A helical surface that mixes exposed hydrophobic side chains with charges of both signs poses an awkward chemical problem: a binder has to cover the greasy parts without stranding the charges beside them. Here the surface belongs to a plasmid stabilization protein from Devosia, and the binder is a nanobody. All structures and binding effects are computed, not measured.

Target sequence: MPLKIKRLPLARADRLDIWLHIAADNISAADRLTDRLDEIVHRLSEFPEAGPSRPELGAGIRLYPVDNFLIFYRVAGDAIEIVRILHAARDITPDLLSD

Starting nanobody: QVQLVESGGGLVQAGDSLRLSCAASGRTSSVYAMGWFRQALGKEREFVAVINWTGGSTYYTDSVKGRFTISRDNAKNTVYLQMNSLKPEDTAVYYCARIDSGRTGRGGYDDEYVYWGQGTQVTVSS

A model of the two together, with the target as the first chain:
């Protein structure tokens, strides 16, 4: 049974920033990327161990790549929590993933 | 319940400016984005502008770029639309709308918006 999907506030802001940035250039490309992000989040709710563990970034943190972006998530009870969605070229530190 | 109330509409001349305001009441902790749409008589409602509530990023439809500016005041739970260099084709009912935290959000599409205001009429005479 899939876990519930909980998008934390910064992850919601990240997803919208990604859409807005790409849509300024190509709205169809923005839609395709956000559709793909949503599909992957759904799959992670079914298979939460799919992304490699990154405990140095925080307890329970896993990541999963989608195009040039990384989905950062963890399992919390009966939910998968989407913590951040960040460009893969960024320097990722624990403070970027803290609530 | 969340309510959105637009104000600032009116009748102006081509080339004038107007500033619309949209005050939100009710629960505000779940705001994801706020946007403006407009509907001219006999036409479908169209996207105008959206602002990411947390990050402040903005996006505009092409016909208003450089003329309209969306902004927000998080402390007042208010979004604004500054409309400069108004043209007769900007005549429409302008609606404020809000994407809530339960959505995954494509800010340019009206079916992503959960709450809508009643609208305010903007009429630009030539």
């Amino acid at each position: 049974m899939p876990l519930k999907i909980k998008r934390l506030p910064l992850a919601r802001a990240d997803r919208l920033d990604i859409w807005l940035h790409i849509a300024a250039d190509n709205i169809s490309a923005a839609d395709r990327l956000t559709d793909r992000l949503d599909e992957i989040v759904h799959r992670l709710s079914e298979f939460p161990e799919a992304g490699p563990s990154r405990p140095e970034l925080g307890a329970g943190i896993r990541l999963y790549p989608v195009d040039n972006f990384l989905i950062f998530y963890r399992v919390a009870g009966d939910a998968i929590e989407i913590v951040r969605i960040l460009h893969a070229a960024r320097d990722i530190t624990p403070d970027l993933l803290s609530d | 319940q969340v309510q959105l109330v637009e104000s600032g509409g009116g009748l102006v001349q081509a080339g004038d400016s107007l500033r619309l305001s949209c005050a939100a009441s009710g629960r505000t902790s779940s705001v994801y984005a706020m946007g403006w749409f407009r509907q001219a008589l006999g036409k479908e409602r169209e996207f105008v502008a959206v602002i990411n509530w947390t990050g402040g990023s903005t996006y505009y439809t092409d016909s208003v770029k450089g003329r309209f500016t969306i902004s927000r005041d998080n402390a007042k739970n208010t979004v604004y639309l500054q409309m400069n260099s108004l043209k007769p084709e900007d005549t429409a009912v302008y609606y404020c709308a809000r994407i809530d935290s339960g959505r995954t959000g494509r800010g340019g599409y009206d079916d992503e918006y959960v709450y809508w205001g009643q609208g305010t009429q903007v009429t630009v005479s030539s």

Numbering is sequential along each chain, with no antibody scheme. At the start, the binder's CDR2 lies along the target from A13 to A24, CDR1 touches target R12, and CDR3 reaches target R15, W19, I27, D31 and D35. Each trial makes substitutions in the best design so far, the incumbent, and is compared with it.

## Trial 1: position 107

The binder is changed by G to P at position 107, a CDR3 glycine that grazes target L16 and W19. What follows for predicted binding is impairment, and the starting design stays. The variant has no reliable pose to inspect, but the loop may need the small size or backbone freedom of glycine here.

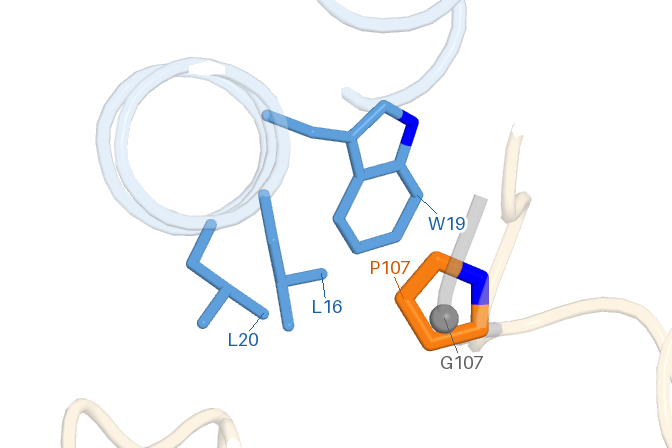
G to P at position 107 near target L16, W19 and L20, with the old side chain in gray, the new one in orange and target residues in blue. Dashes in these pictures mark polar contacts in a single prediction; only those that persist from model to model count as bonds in the text.

## Trial 2: position 106

R to W at position 106 replaces a CDR3 arginine that rests on target W19 and forms a salt bridge with target D35. Think of it as a predicted downgrade, which is not kept. No dependable pose emerges. Tryptophan could cover hydrophobic surface, but it cannot pair with a carboxylate as a cation does.

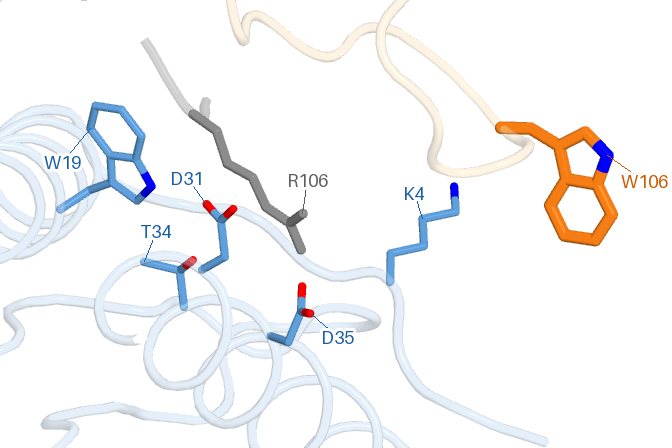
R to W at position 106, laid onto the incumbent's pose, with target W19, D31 and D35.

## Trial 3: position 55

The substitution is G to L at position 55, in CDR2, where glycine has no steady target contact. Introducing it greatly increases predicted affinity, and the variant becomes the incumbent. Leucine settles against target A13 and D17, while binder N52 loses its hydrogen bond to D17. The newly buried surface seems to more than repay that loss.

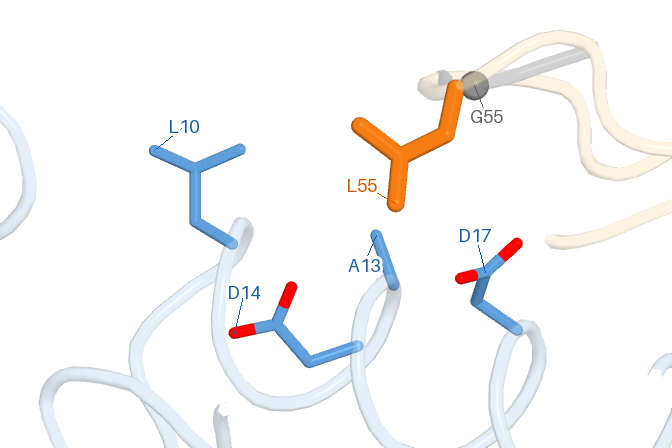
G to L at position 55, with target L10, A13, D14 and D17.

## Trial 4: position 104

The binder is changed by T to R at position 104, a CDR3 residue whose backbone hydrogen-bonds to target R15. Enhancement follows in the prediction, so this is the new incumbent. Arginine keeps that bond and adds a salt bridge to target D35, which apparently outweighs the cost of sitting near the like charge of R15.

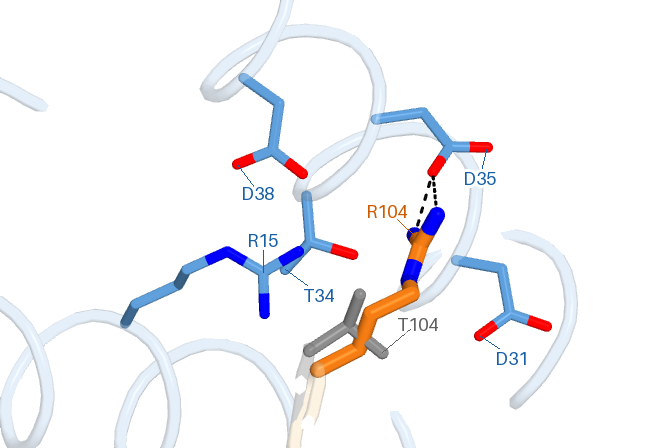
T to R at position 104, with target R15, D35 and D38.

## Trial 5: position 105

G to P at position 105 stiffens CDR3 where it brushes target L16 and W19. This is a downgrade to modelled binding, and the incumbent stands. The backbone of binder P105 hydrogen-bonds to target R15, and binder R104 leans on target R15 and D38. However, binder Y32 and S101 lose backbone-mediated bonds with target R12, and Y32 leaves target L16. In this setting, the rearrangement may cost more than it gains.

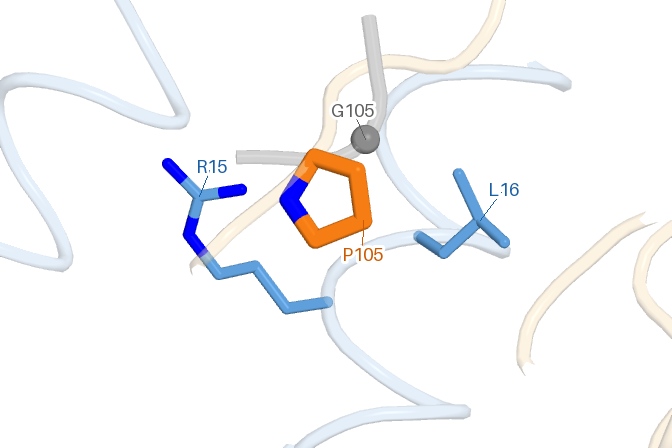
G to P at position 105, with target R15 and L16.

## Trial 6: positions 32, 105, 108 and 114

This trial combines Y to Q at position 32, G to P at 105, G to I at 108 and V to N at 114. Binder Y32 contacts target R12 and L16, the glycines touch the target lightly, and V114 has no steady contact. Together they increase predicted affinity, and all are carried forward.

Binder I108 now covers target W19 and binder V50 meets target L20, while Q32 and P105 touch only faintly and N114 stays away. Added hydrophobic burial is a plausible cause, but no substitution can claim the credit alone. Notice that a proline unfavorable by itself can belong to a favorable combination.

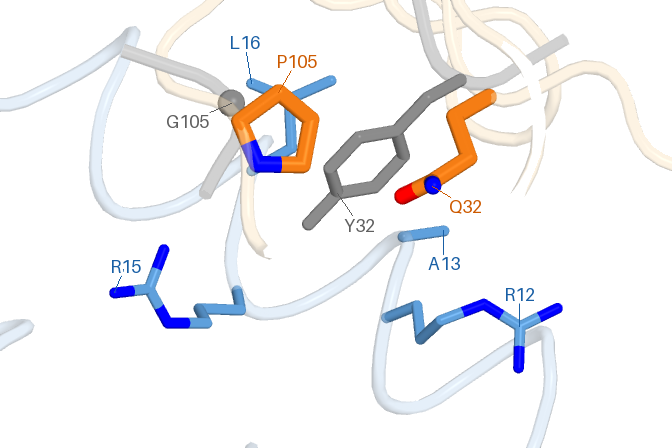
Y to Q at position 32 and G to P at 105, with target R12, R15 and L16.

## Trial 7: positions 104, 105, 106 and 108

CDR3 is changed by R to S at position 104, P to G at 105, R to Y at 106 and I to G at 108. In the incumbent, the arginines at 104 and 106 pair with target D38 and D31 respectively, P105 grazes the target, and R106 and I108 cover target W19. Severe impairment is predicted, and the variant is dropped. It finds no trustworthy pose, perhaps because charge pairing and hydrophobic cover are removed together.

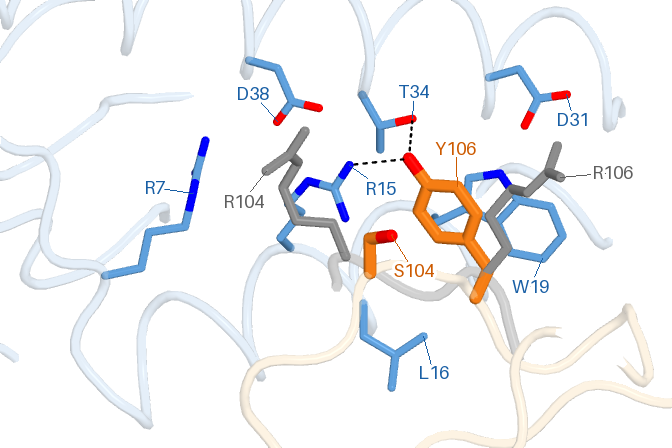
R to Y at position 106 and R to S at 104, with target R15, W19, D31 and D38.

## Trial 8: positions 54, 55, 107 and 109

The substitutions are T to I at position 54, L to N at 55, G to S at 107 and Y to V at 109. Binder T54 rests on target A13, and L55 on target A13, D14 and D17; G107 and Y109 now make only glancing contact. Think of the set as a large predicted downgrade, also discarded.

The pose shifts. Binder I54 reaches target P9, and binder N52, N55 and Y59 hydrogen-bond to target D17, but Y59 leaves target A23 and A24. The extra hydrogen bonds do not appear to compensate for the disturbed packing.

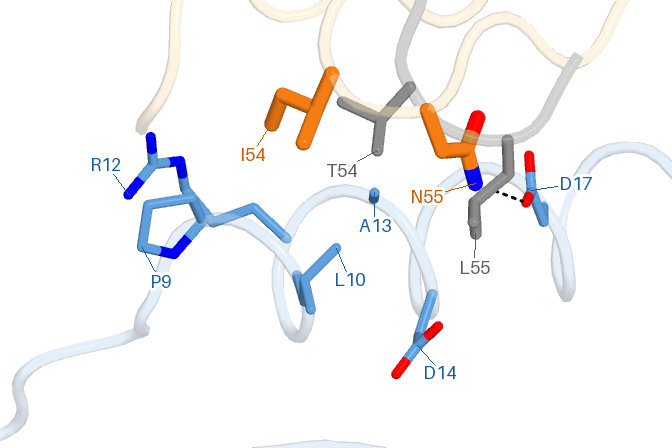
L to N at position 55 and T to I at 54, with target P9, A13, D14 and D17.

## Trial 9: positions 55, 104, 106 and 109

Here the binder takes L to R at position 55, R to T at 104, R to Y at 106 and Y to D at 109. These replace the leucine against the target helix, the partners of target D38 and D31, and a light touch on target I27. Introducing them sharply decreases predicted affinity, and the incumbent stays. The pose is unresolved, though losing both the leucine and the charge pairs could account for the drop.

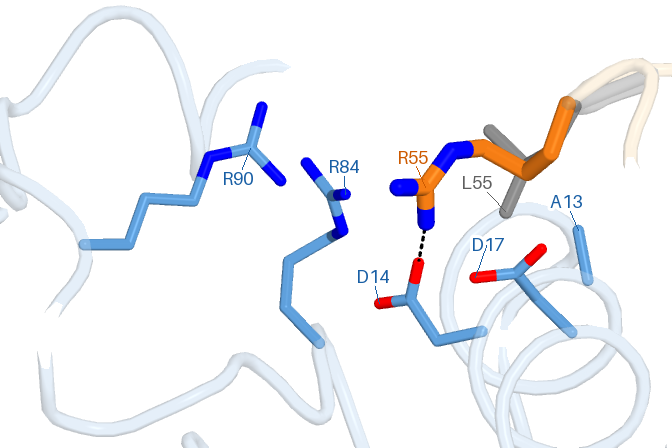
L to R at position 55, with target A13, D14, D17, R84 and R90.

## Trial 10: positions 105 and 108

The binder is changed by P to G at position 105, which skims target R15 and L16, and I to V at 108, which lies on target W19. Strong impairment follows in the model, so neither is kept. Valine still touches target W19, but binder V50 loses target L20, and binder R104 stops packing against target R15 and D38. Proline and isoleucine may together hold the loop so that other residues fit.

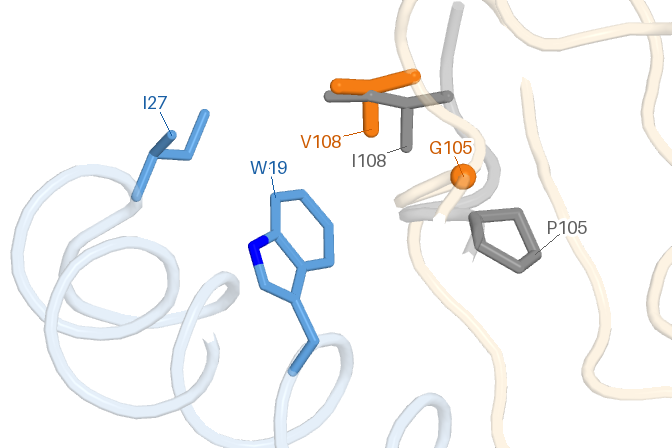
I to V at position 108 and P to G at 105, with target W19 and I27.

## Trial 11: positions 59, 105, 107 and 108

This trial makes Y to K at position 59, P to F at 105, G to D at 107 and I to V at 108. Binder Y59 covers target L20, A23 and A24, I108 covers target W19, and the others skirt target L16. The set is a major downgrade to expected binding and is set aside. No credible pose results; placing charges beside hydrophobic surface is one possible reason.

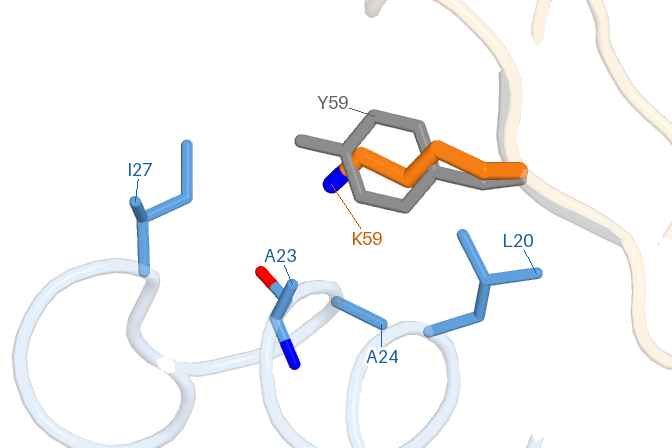
Y to K at position 59, laid onto the incumbent's pose, with target L20, A23, A24 and I27.

## Trial 12: positions 31 and 106

V to I at position 31 alters a CDR1 residue with no steady contact, and R to K at 106 alters one that meets target W19 and D31. Introducing the pair increases predicted affinity, giving a new incumbent. Lysine keeps both the packing and the salt bridge, and isoleucine stays off the target. The contacts do not explain the gain, but they show that either cation can serve at 106.

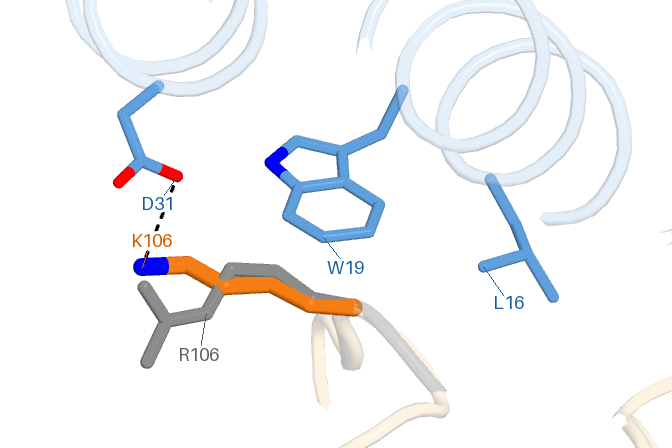
R to K at position 106, with target L16, W19 and D31.

## Trial 13: positions 57 and 59

CDR2 is changed by S to F at position 57, which hydrogen-bonds to target D17, and Y to V at 59, which spans target L20, A23 and A24. What follows is heavy predicted impairment, and the incumbent remains. The model cannot place this variant with confidence. Phenylalanine lacks serine's hydroxyl, and valine is probably too short to cover the tyrosine's patch.

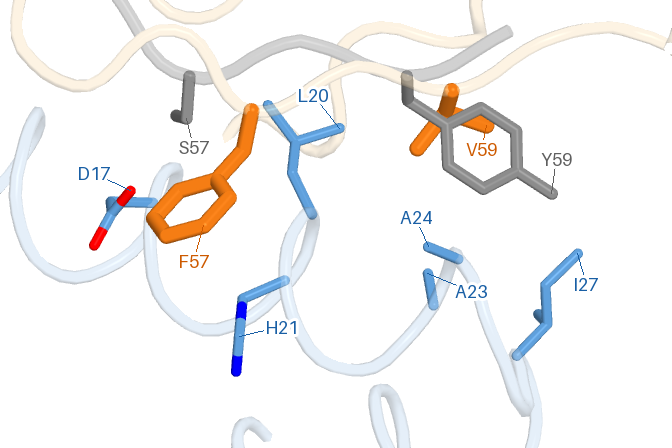
Y to V at position 59 and S to F at 57, with target D17, L20, A23 and A24.

## Trial 14: position 33

A to G at position 33 removes a CDR1 methyl group that just reaches target L16. Think of it as a computed downgrade, not carried forward. Glycine makes no steady contact, and binder S57 packs less against target D17, although binder P105 and K106 gain contacts. The methyl may help support the neighboring loops.

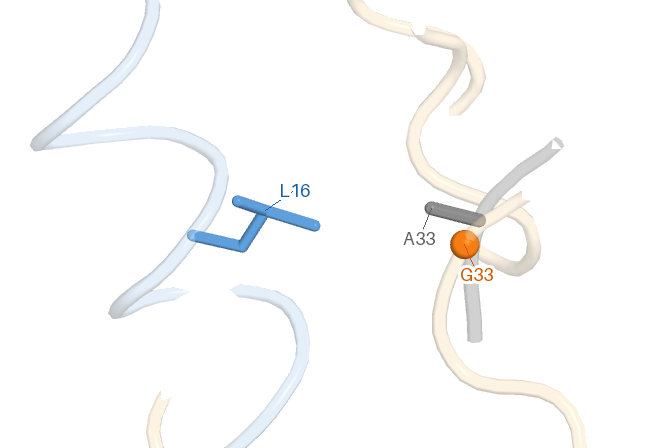
A to G at position 33, with target L16.

## Trial 15: positions 55, 102, 105 and 107

The substitutions are L to V at position 55, G to F at 102, P to V at 105 and G to A at 107. Binder L55 spans target A13, D14 and D17, while the CDR3 residues lightly touch target R12, R15 or L16. Introducing them greatly decreases modelled affinity, so the incumbent holds.

Binder F102 gains target L16, and V105 gains target R15, W19 and T34. But V55 retains only target D17, and binder V50 loses target L20. The new CDR3 contacts may come at the expense of the CDR2 fit.

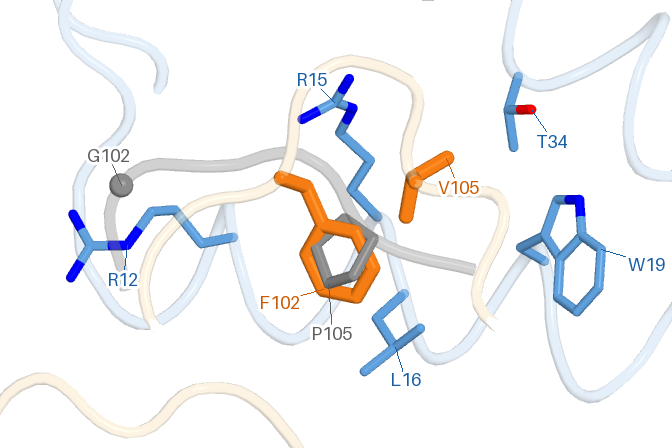
P to V at position 105 and G to F at 102, with target R15, L16, W19 and T34.

## Trial 16: position 107

The binder is changed by G to L at position 107, where glycine grazes target L16. Large impairment is predicted, and glycine stays. Leucine does contact target L16, W19 and L20, but binder V50, N52 and S57 lose their packing on target L20, L16 and D17 respectively. A side chain here seems to wedge CDR2 away, consistent with the poor showing of every variant that replaces this glycine.

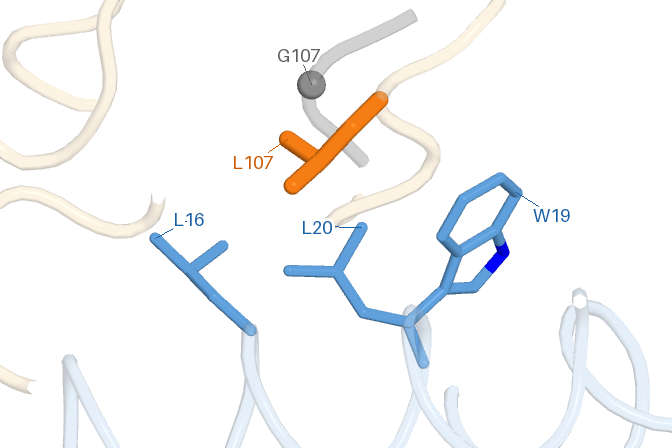
G to L at position 107, with target L16, W19 and L20.

## Trial 17: positions 106 and 109

K to E at position 106 reverses the charge of a residue on target W19 and D31, and Y to T at 109 shortens one that brushes target I27. The pair is a downgrade to predicted binding and is not adopted. Glutamate still lies on target W19 but faces the like charge of D31, while threonine has no steady contact. Repulsion is a likely contributor, though it is not tested alone.

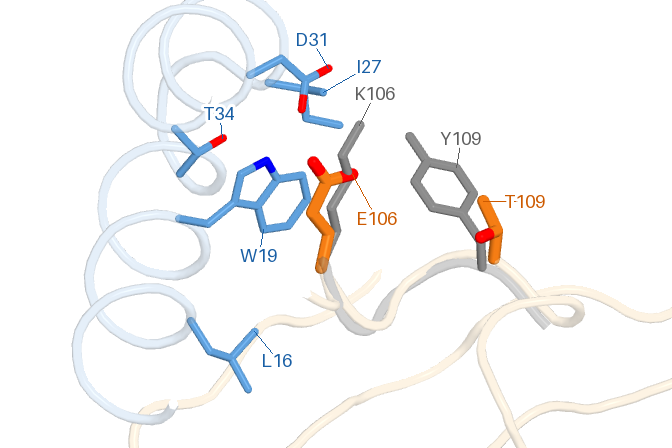
K to E at position 106 and Y to T at 109, with target W19, I27 and D31.

## Trial 18: positions 32, 102, 104 and 109

The binder takes Q to P at position 32, G to F at 102, R to Y at 104 and Y to N at 109. Binder R104 lies against target R7 and R15 and pairs with target D38; the others make only faint contact. Introducing these decreases predicted affinity, and the incumbent is retained. Tyrosine preserves the packing and hydrogen-bonds to target R7, while F102 and N109 have no steady contact. The lost salt bridge may matter more than the relieved repulsion, but the other substitutions could share the blame.

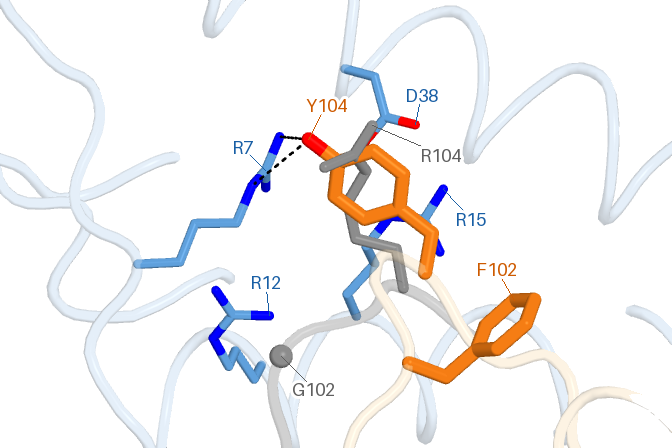
R to Y at position 104 and G to F at 102, with target R7, R12, R15 and D38.

## What this target wants

The best design is that of trial 12, which also carries the substitutions of trials 3, 4 and 6. It is predicted to bind far better than the start, with a confidently modelled interface.

Final nanobody: QVQLVESGGGLVQAGDSLRLSCAASGRTSSIQAMGWFRQALGKEREFVAVINWTLGSTYYTDSVKGRFTISRDNAKNTVYLQMNSLKPEDTAVYYCARIDSGRRPKGIYDDEYNYWGQGTQVTVSS

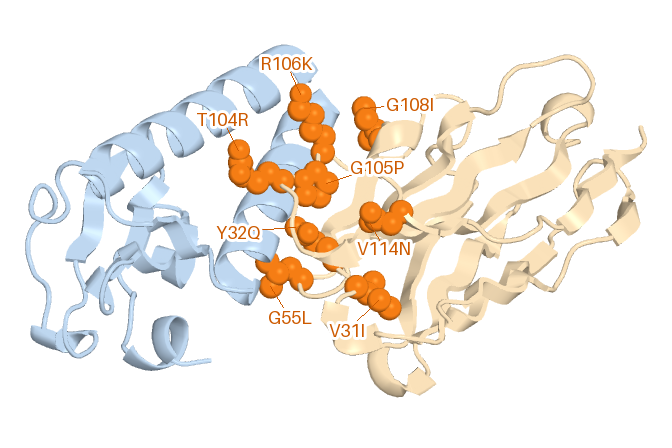
The final complex, with the target in pale blue, the binder in pale orange and side chains that differ from the start as orange spheres.

The predictions favor a binder whose CDR2 fits closely along the target helix. Leucine at 55, against target A13, D14 and D17, gives the clearest single gain. Around it, binder N52 and S57 supply hydrogen bonds to the target A13 backbone and D17, T54 rests on target A13, V50 meets target L20, and the ring of Y59 covers target L20, A23 and A24.

In CDR3, they favor long cations at 104 and 106, paired with target D38 and D31, and isoleucine at 108 over target W19. Proline at 105 is favored only in combination with the other substitutions of trial 6.

They disfavor replacing glycine at 107, trimming alanine at 33, and combinations that remove the CDR3 cations or give up L55 or Y59. On this surface, a new contact appears worthwhile only when the binder's main packing survives it.